Designing a minibinder against a nucleoid-associated protein

The target is a nucleoid-associated protein from the Microgenomates group, or possibly one domain of it: MGLLDGVKQLGDLNQMRKTAQQIQSQLAAERVEVVKQTSKGTLKIVLTGDQKVLEVSLDGVRDYELEAALGEALYKSQMVAASKLQQLSGGMGGLMGGGGQ

The starting design is a 94-residue minibinder: SKEKVKKVLERQKEIVEVKLEEAKEEGEDAKLKVKKYKFMIKVYKKMLKIVDKSGDKLSKSAAKEVIEILKDNSAILGPKRVIYIALVVKDALN

Predicted structure:
Amino acid sequence: MGLLDGVKQLGDLNQMRKTAQQIQSQLAAERVEVVKQTSKGTLKIVLTGDQKVLEVSLDGVRDYELEAALGEALYKSQMVAASKLQQLSGGMGGLMGGGGQ
Amino acid sequence: SKEKVKKVLERQKEIVEVKLEEAKEEGEDAKLKVKKYKFMIKVYKKMLKIVDKSGDKLSKSAAKEVIEILKDNSAILGPKRVIYIALVVKDALN
Repeated sequence: MGLLDGVKQLGDLNQMRKTAQQIQSQLAAERVEVVKQTSKGTLKIVLTGDQKVLEVSLDGVRDYELEAALGEALYKSQMVAASKLQQLSGGMGGLMGGGGQ
Repeated sequence: SKEKVKKVLERQKEIVEVKLEEAKEEGEDAKLKVKKYKFMIKVYKKMLKIVDKSGDKLSKSAAKEVIEILKDNSAILGPKRVIYIALVVKDALN
């Protein structure tokens, strides 16, 4: 493996990251809407394409506390994957851990 | 094993290839979806290339590269699928 292969791999990974960011930005502009009839009324939920909560309403009345709670739950769920991958990589990025073992 | 990692990655890539062909038939509103699926296929191909280069068994360095790619692209690939693949990779080292 020559030095040119290492530089090309870094460039490929950086371009991959850039493309992923572009797609995520475009997804953030998209809206996904679900309307369901429930025993408590007409439930409407609107998310962005990258899963941010824009609206949770019942019979046209927004529930801002539920919007915030659902948004937090979705964010935390997404962070589970990042945390698990960090564990599996063995701390490949290398946080300076206190080695109290 | 290395072969199980390859089979899992190939299967995930094939699933996305089917979704890509379906999305192409949905017309103009599927343009972003097509772009996303094409990118996901490139990501799977990159990981398959890394696994193929690691010799008879999956090397620790190849596994780390694959996990880093999964981490960098977890939002697009989806967390459930990413965690599944990562666990298969970890199992292949043991």

The site is almost entirely helical. Binder helix 2 lies along a target stretch that includes M16, A20 and I23, helix 4 meets another that includes A81, L85 and L88, and helix 3 touches both. Every structure and outcome here is computed, and none comes from an experiment. Each mutant is made from the best design so far and compared with it. Residues belong to the binder unless identified as the target's.

1. What does S74R/K90E do? Predicted binding is improved. On helix 3, S74 only grazes target L85, whereas arginine lies against target A82 and L85. On helix 4, E90 keeps the lysine's contact with target L88 and adds a salt bridge to target K84. K71 also gains a hydrogen bond to target S89, and L87 a contact with target K84. Longer reach and complementary charge may both help, and the two substitutions are carried forward together.

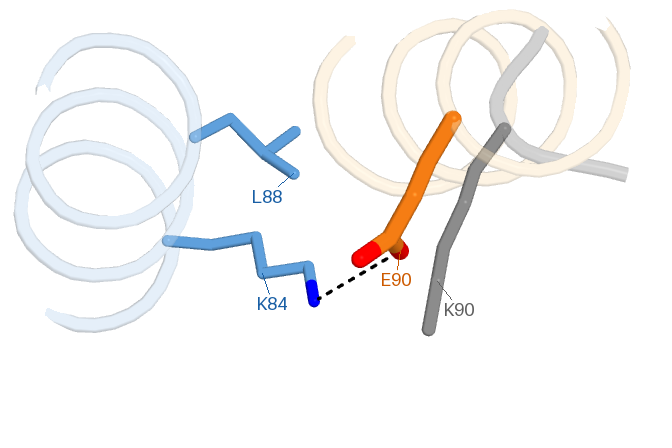
Binder substitution K90E, with the old side chain in gray, the new one in orange, and target K84 and L88 in blue. Throughout, dashed lines are the polar contacts of just the one model drawn; a bond that most other predictions lack is treated as absent in the text.

2. How does K71H/I83A fare? It is predicted to bind far more weakly and is dropped. K71, on helix 3, rests against target L85 and hydrogen-bonds to target Q86 and S89, while I83, on helix 4, covers target V80 and A81. The mutant cannot be placed reliably on the target. Shorter side chains may fail to reach these partners, but either substitution could be responsible.

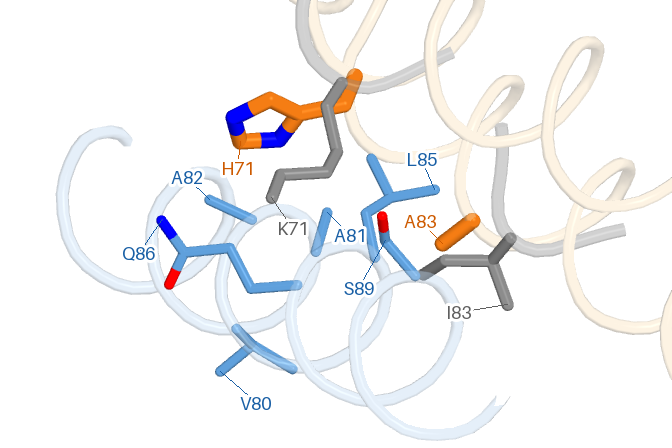
K71H/I83A beside target V80, A81, A82, L85, Q86 and S89.

3. What follows from I67L/I69Y, both on helix 3? Computed binding goes down sharply, so both isoleucines stay. I67 sits against target L85 and L88, and I69 against target L13; the mutant has no dependable bound arrangement. Altered branching or a bulky ring may fit these leucines poorly, though the effects cannot be separated.

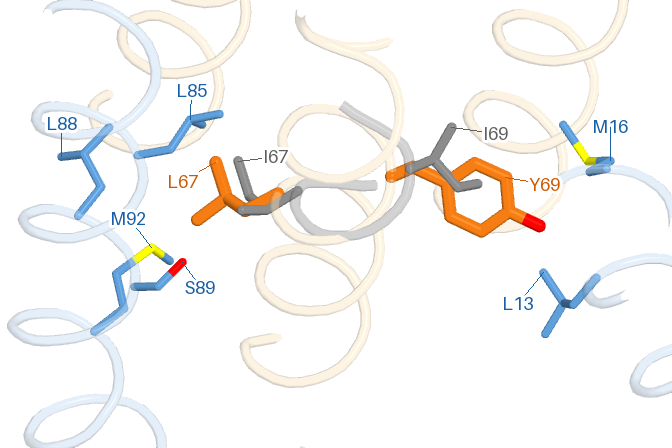
I67L/I69Y with target L13, M16, L85, L88, S89 and M92.

4. How does F39L/L87T compare? Predicted affinity is much lower, and the pair is discarded. F39, on helix 2, spans target M16, T19, A20 and I23, while L87, on helix 4, touches target K84. The new contacts are uncertain because the prediction settles on no clear complex. Losing the broad aromatic surface is a plausible cause, but L87T may contribute.

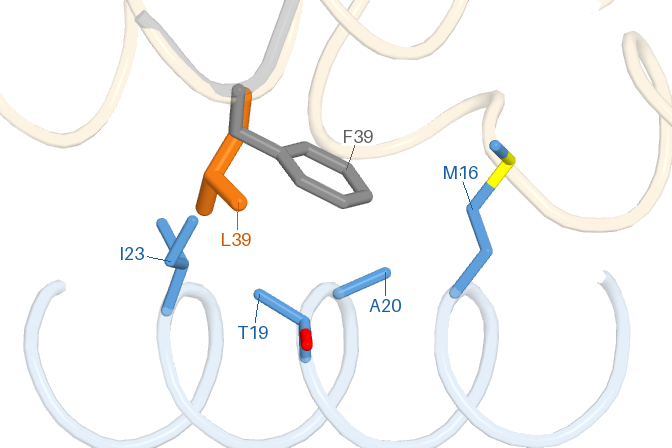
F39L laid onto the earlier design's pose, with target M16, T19, A20 and I23.

5. What about K36M, on helix 2? The modelled interaction gets far weaker, so lysine stays. K36 lies against target I23, and the mutant has no trustworthy placement. Methionine could supply similar nonpolar contact, so packing does not explain the result; the lysine's charge may matter in some other way.

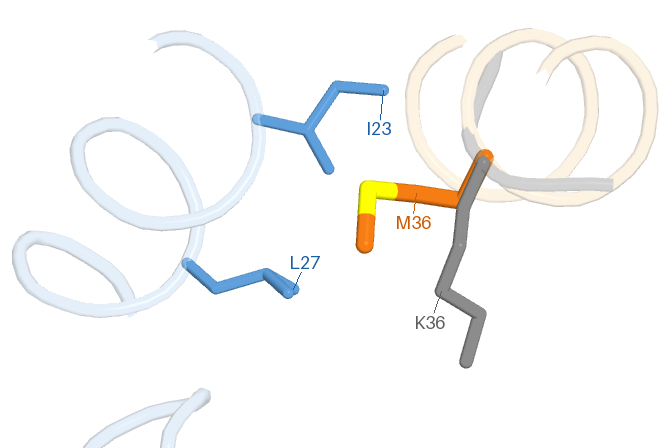
K36M overlaid on the earlier design's pose, with target I23 and L27.

6. What is the effect of I76V, on helix 3? Predicted binding is essentially unchanged, and isoleucine is retained. Valine still meets target A20 and I23 but no longer reaches target Q24, and R74 loses contact with target L85. The smaller branched side chain apparently covers enough of this nonpolar patch.

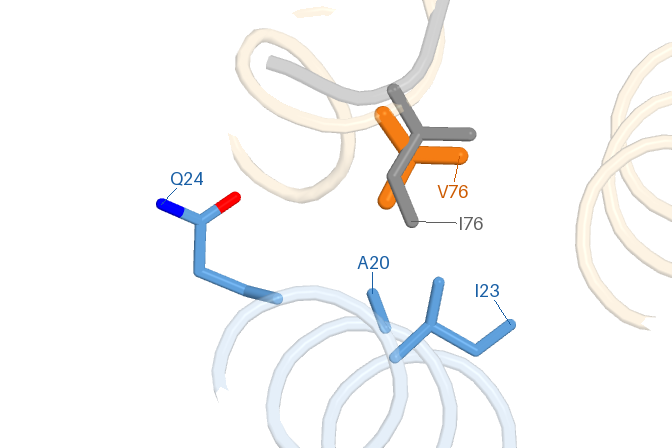
I76V next to target A20, I23 and Q24.

7. How does the design respond to K60Y/I83D? Computed binding goes down steeply, and neither substitution is kept. K60, on helix 3, has no steady partner, whereas I83 contacts target V80 and A81. The mutant's position on the target is unresolved. Placing a charge against that nonpolar surface is probably costly, although K60Y cannot be ruled out.

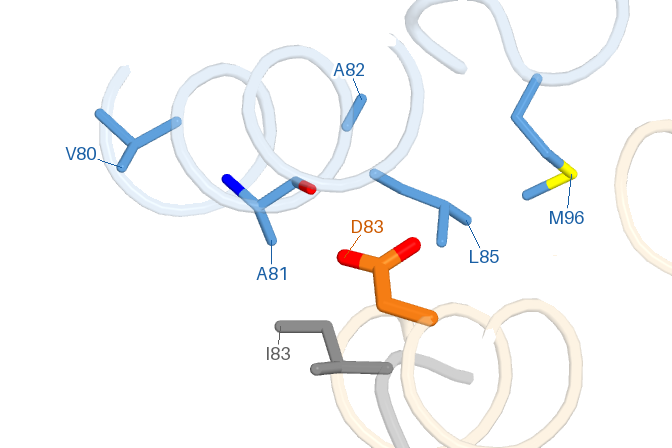
I83D with target V80, A81, A82, L85 and M96.

8. What does N73T do on helix 3? Predicted affinity is higher, and the substitution is carried forward. Asparagine only brushes target M16 and A20, while threonine settles against target M16. I69 also gains contact with that methionine, though L87 loses its packing against target K84. Threonine's methyl group probably suits the methionine better than a polar amide does.

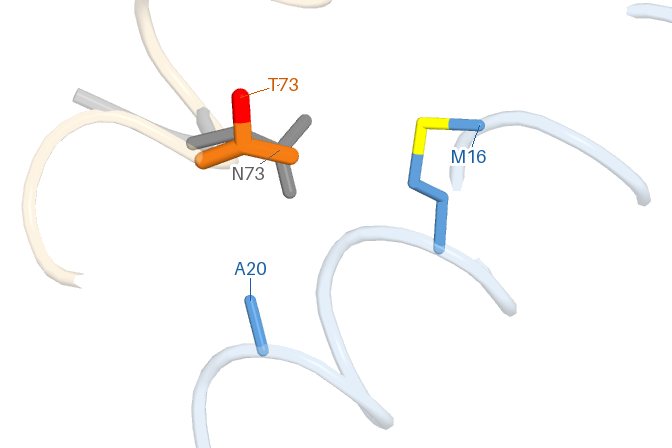
N73T beside target M16 and A20.

9. Does K60S alter the prediction? The modelled interaction stays about as strong, so K60 remains. Lysine and serine both make only glancing contact with target M96, suggesting that this position contributes little. L87 regains its packing against target K84 without evident benefit.

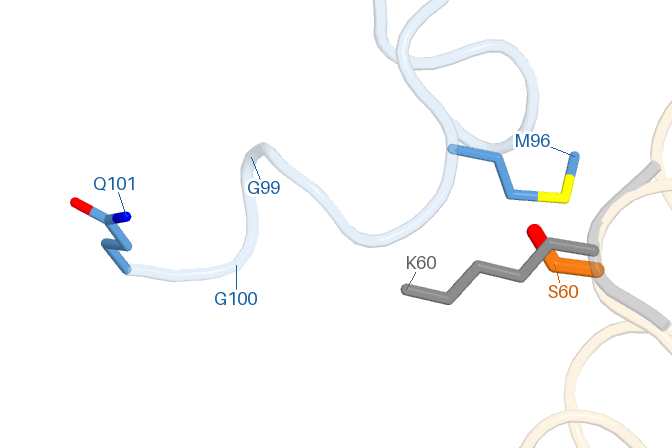
K60S with target M96, G99, G100 and Q101.

10. What comes of A75G/I83L? Predicted affinity is about the same, and the pair is not adopted. On helix 3, removing alanine's methyl group leaves little contact with target Q24. On helix 4, L83 meets target A81 and K84 where isoleucine meets target V80 and A81, and L87 also closes on target K84. Position 83 seems to accept another hydrophobic side chain of similar size.

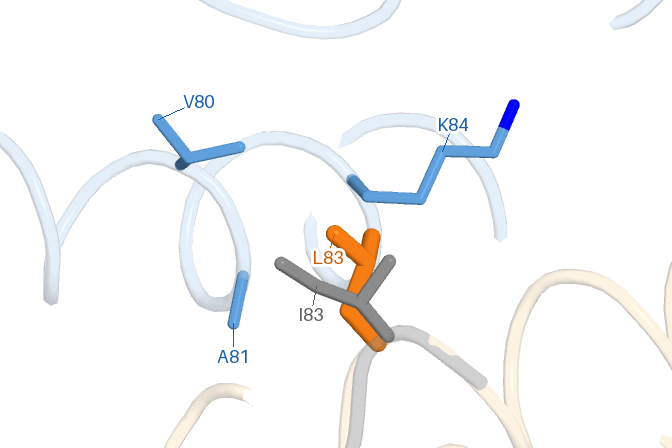
I83L alongside target V80, A81 and K84.

11. How does E65N, on helix 3, perform? Computed binding holds roughly level, and glutamate stays. Both side chains merely skim target Q9, so the negative charge appears to matter little here.

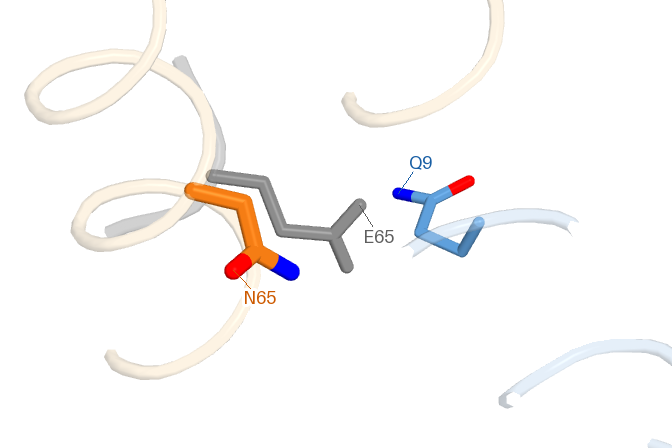
E65N near target Q9.

12. What happens with V43Y/L87M? This mutant is predicted to bind much more weakly and is set aside. On helix 2, tyrosine contacts target M16 as valine does, and on helix 4, methionine scarcely reaches target K84, like leucine. A75 loses its packing against target Q24. These small shifts hardly explain the large drop, though crowding by tyrosine is one possibility.

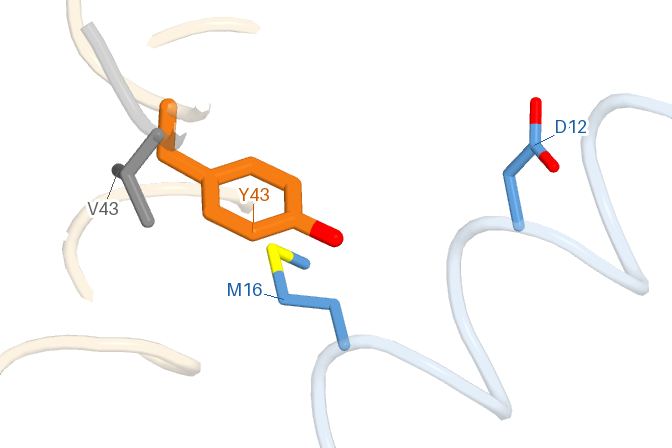
V43Y with target D12 and M16.

13. Where does K35L, on helix 2, leave the design? Predicted binding is about unchanged, and lysine is kept. Leucine preserves the contact with target I23 but cannot form the hydrogen bond to target Q26, while L87 gains packing against target K84. That hydrogen bond appears dispensable, or its loss is offset.

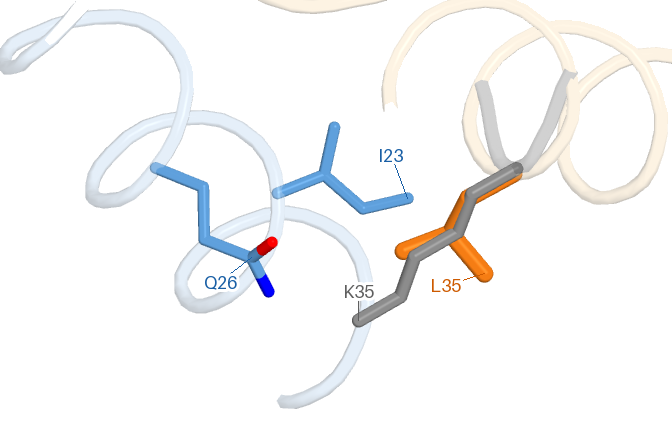
K35L beside target I23 and Q26.

14. What is the result of V43W/T73Y? Predicted binding is greatly reduced, so V43 and T73 remain. Both rings keep contact with target M16, and Y73 adds target A20. However, I69 leaves target M16 and L70 leaves target L85, while K71 shifts its hydrogen bond from target S89 to Q86 and R74 gains target A81. Two large rings around one methionine may displace their neighbours, though neither is tested alone.

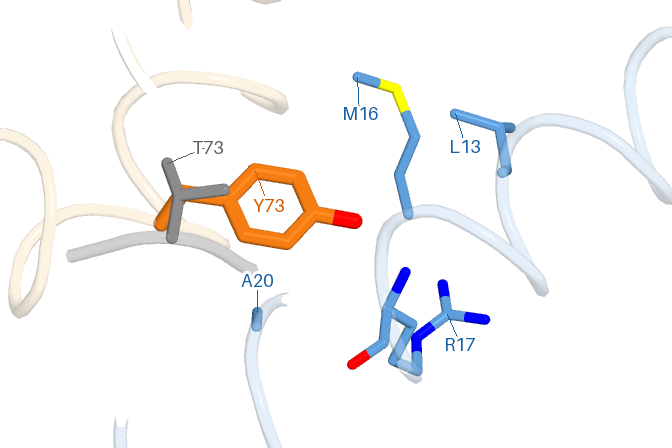
T73Y with target L13, M16, R17 and A20.

15. What does E65H bring? Predicted affinity hardly moves, and the substitution is not taken up. Histidine rests against target Q9, which glutamate only grazes, and K71 gains a hydrogen bond to target Q86. Extra contact with these polar side chains seems to be worth little.

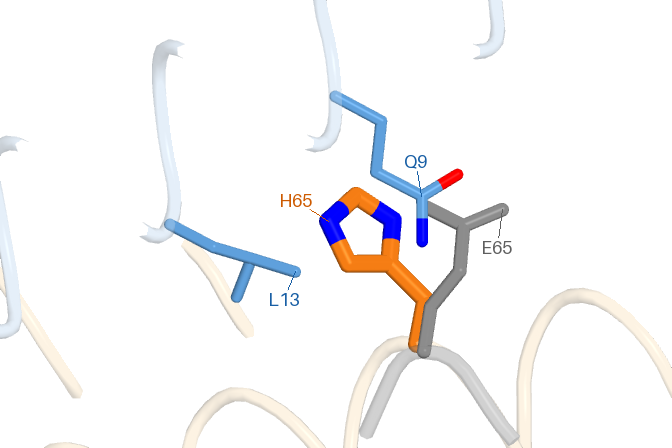
E65H next to target Q9 and L13.

16. How does Y84E, on helix 4, turn out? The modelled interaction gets stronger, and the substitution is kept. Neither tyrosine nor glutamate touches the target steadily. Elsewhere, E68 loses a hydrogen bond to target S89 and A75 loses packing against target Q24, so the contacts do not explain the gain. An indirect effect of charge or helix positioning is possible.

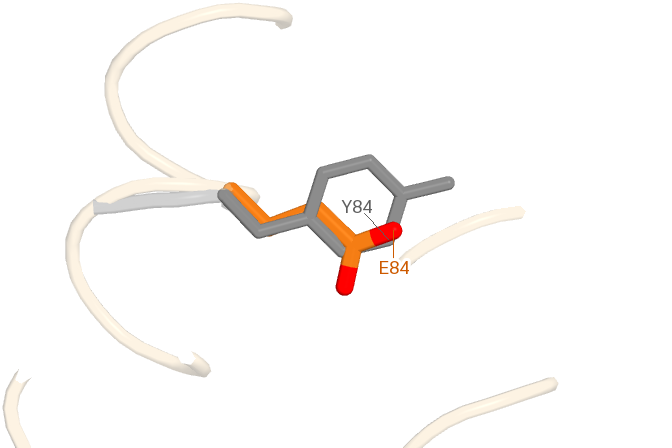
Y84E, with no target residue close enough to be drawn.

The best design overall is N73T/S74R/Y84E/K90E, predicted to bind far more tightly than the start, with a confidently modelled interface: SKEKVKKVLERQKEIVEVKLEEAKEEGEDAKLKVKKYKFMIKVYKKMLKIVDKSGDKLSKSAAKEVIEILKDTRAILGPKRVIEIALVVEDALN

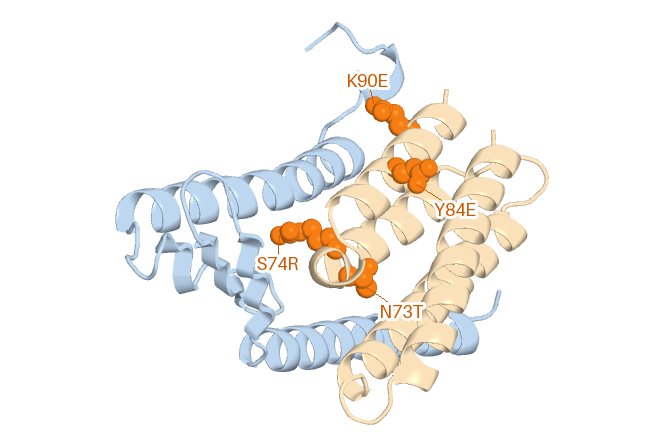
The whole final complex, with the target pale blue, the binder pale orange, and side chains that differ from the start as orange spheres.

The predictions favor well-fitted nonpolar contact with both target stretches. On one, aromatic F39 and aliphatic V43, I69 and I76 cover the surface formed by target L13, M16, A20 and I23, with compact T73 preferred to asparagine beside target M16. Lysine is strongly preferred to methionine at position 36. On the other, I67, L70, V82 and I83 supply aliphatic side chains for target V80, A81, L85 and L88.

Around these patches, the favored design pairs K46 with target D12, D72 with target R17 and E90 with target K84, while K71 hydrogen-bonds to target S89. R74 and E90 are supported only as a pair, and E84 is favored without direct contact. Positions 35, 60, 65 and 76 tolerate some change. Although the evidence comes from double mutants, the predictions argue against large rings at 43, 69 and 73, against shortening F39 or K71, and against a very small or charged side chain at 83.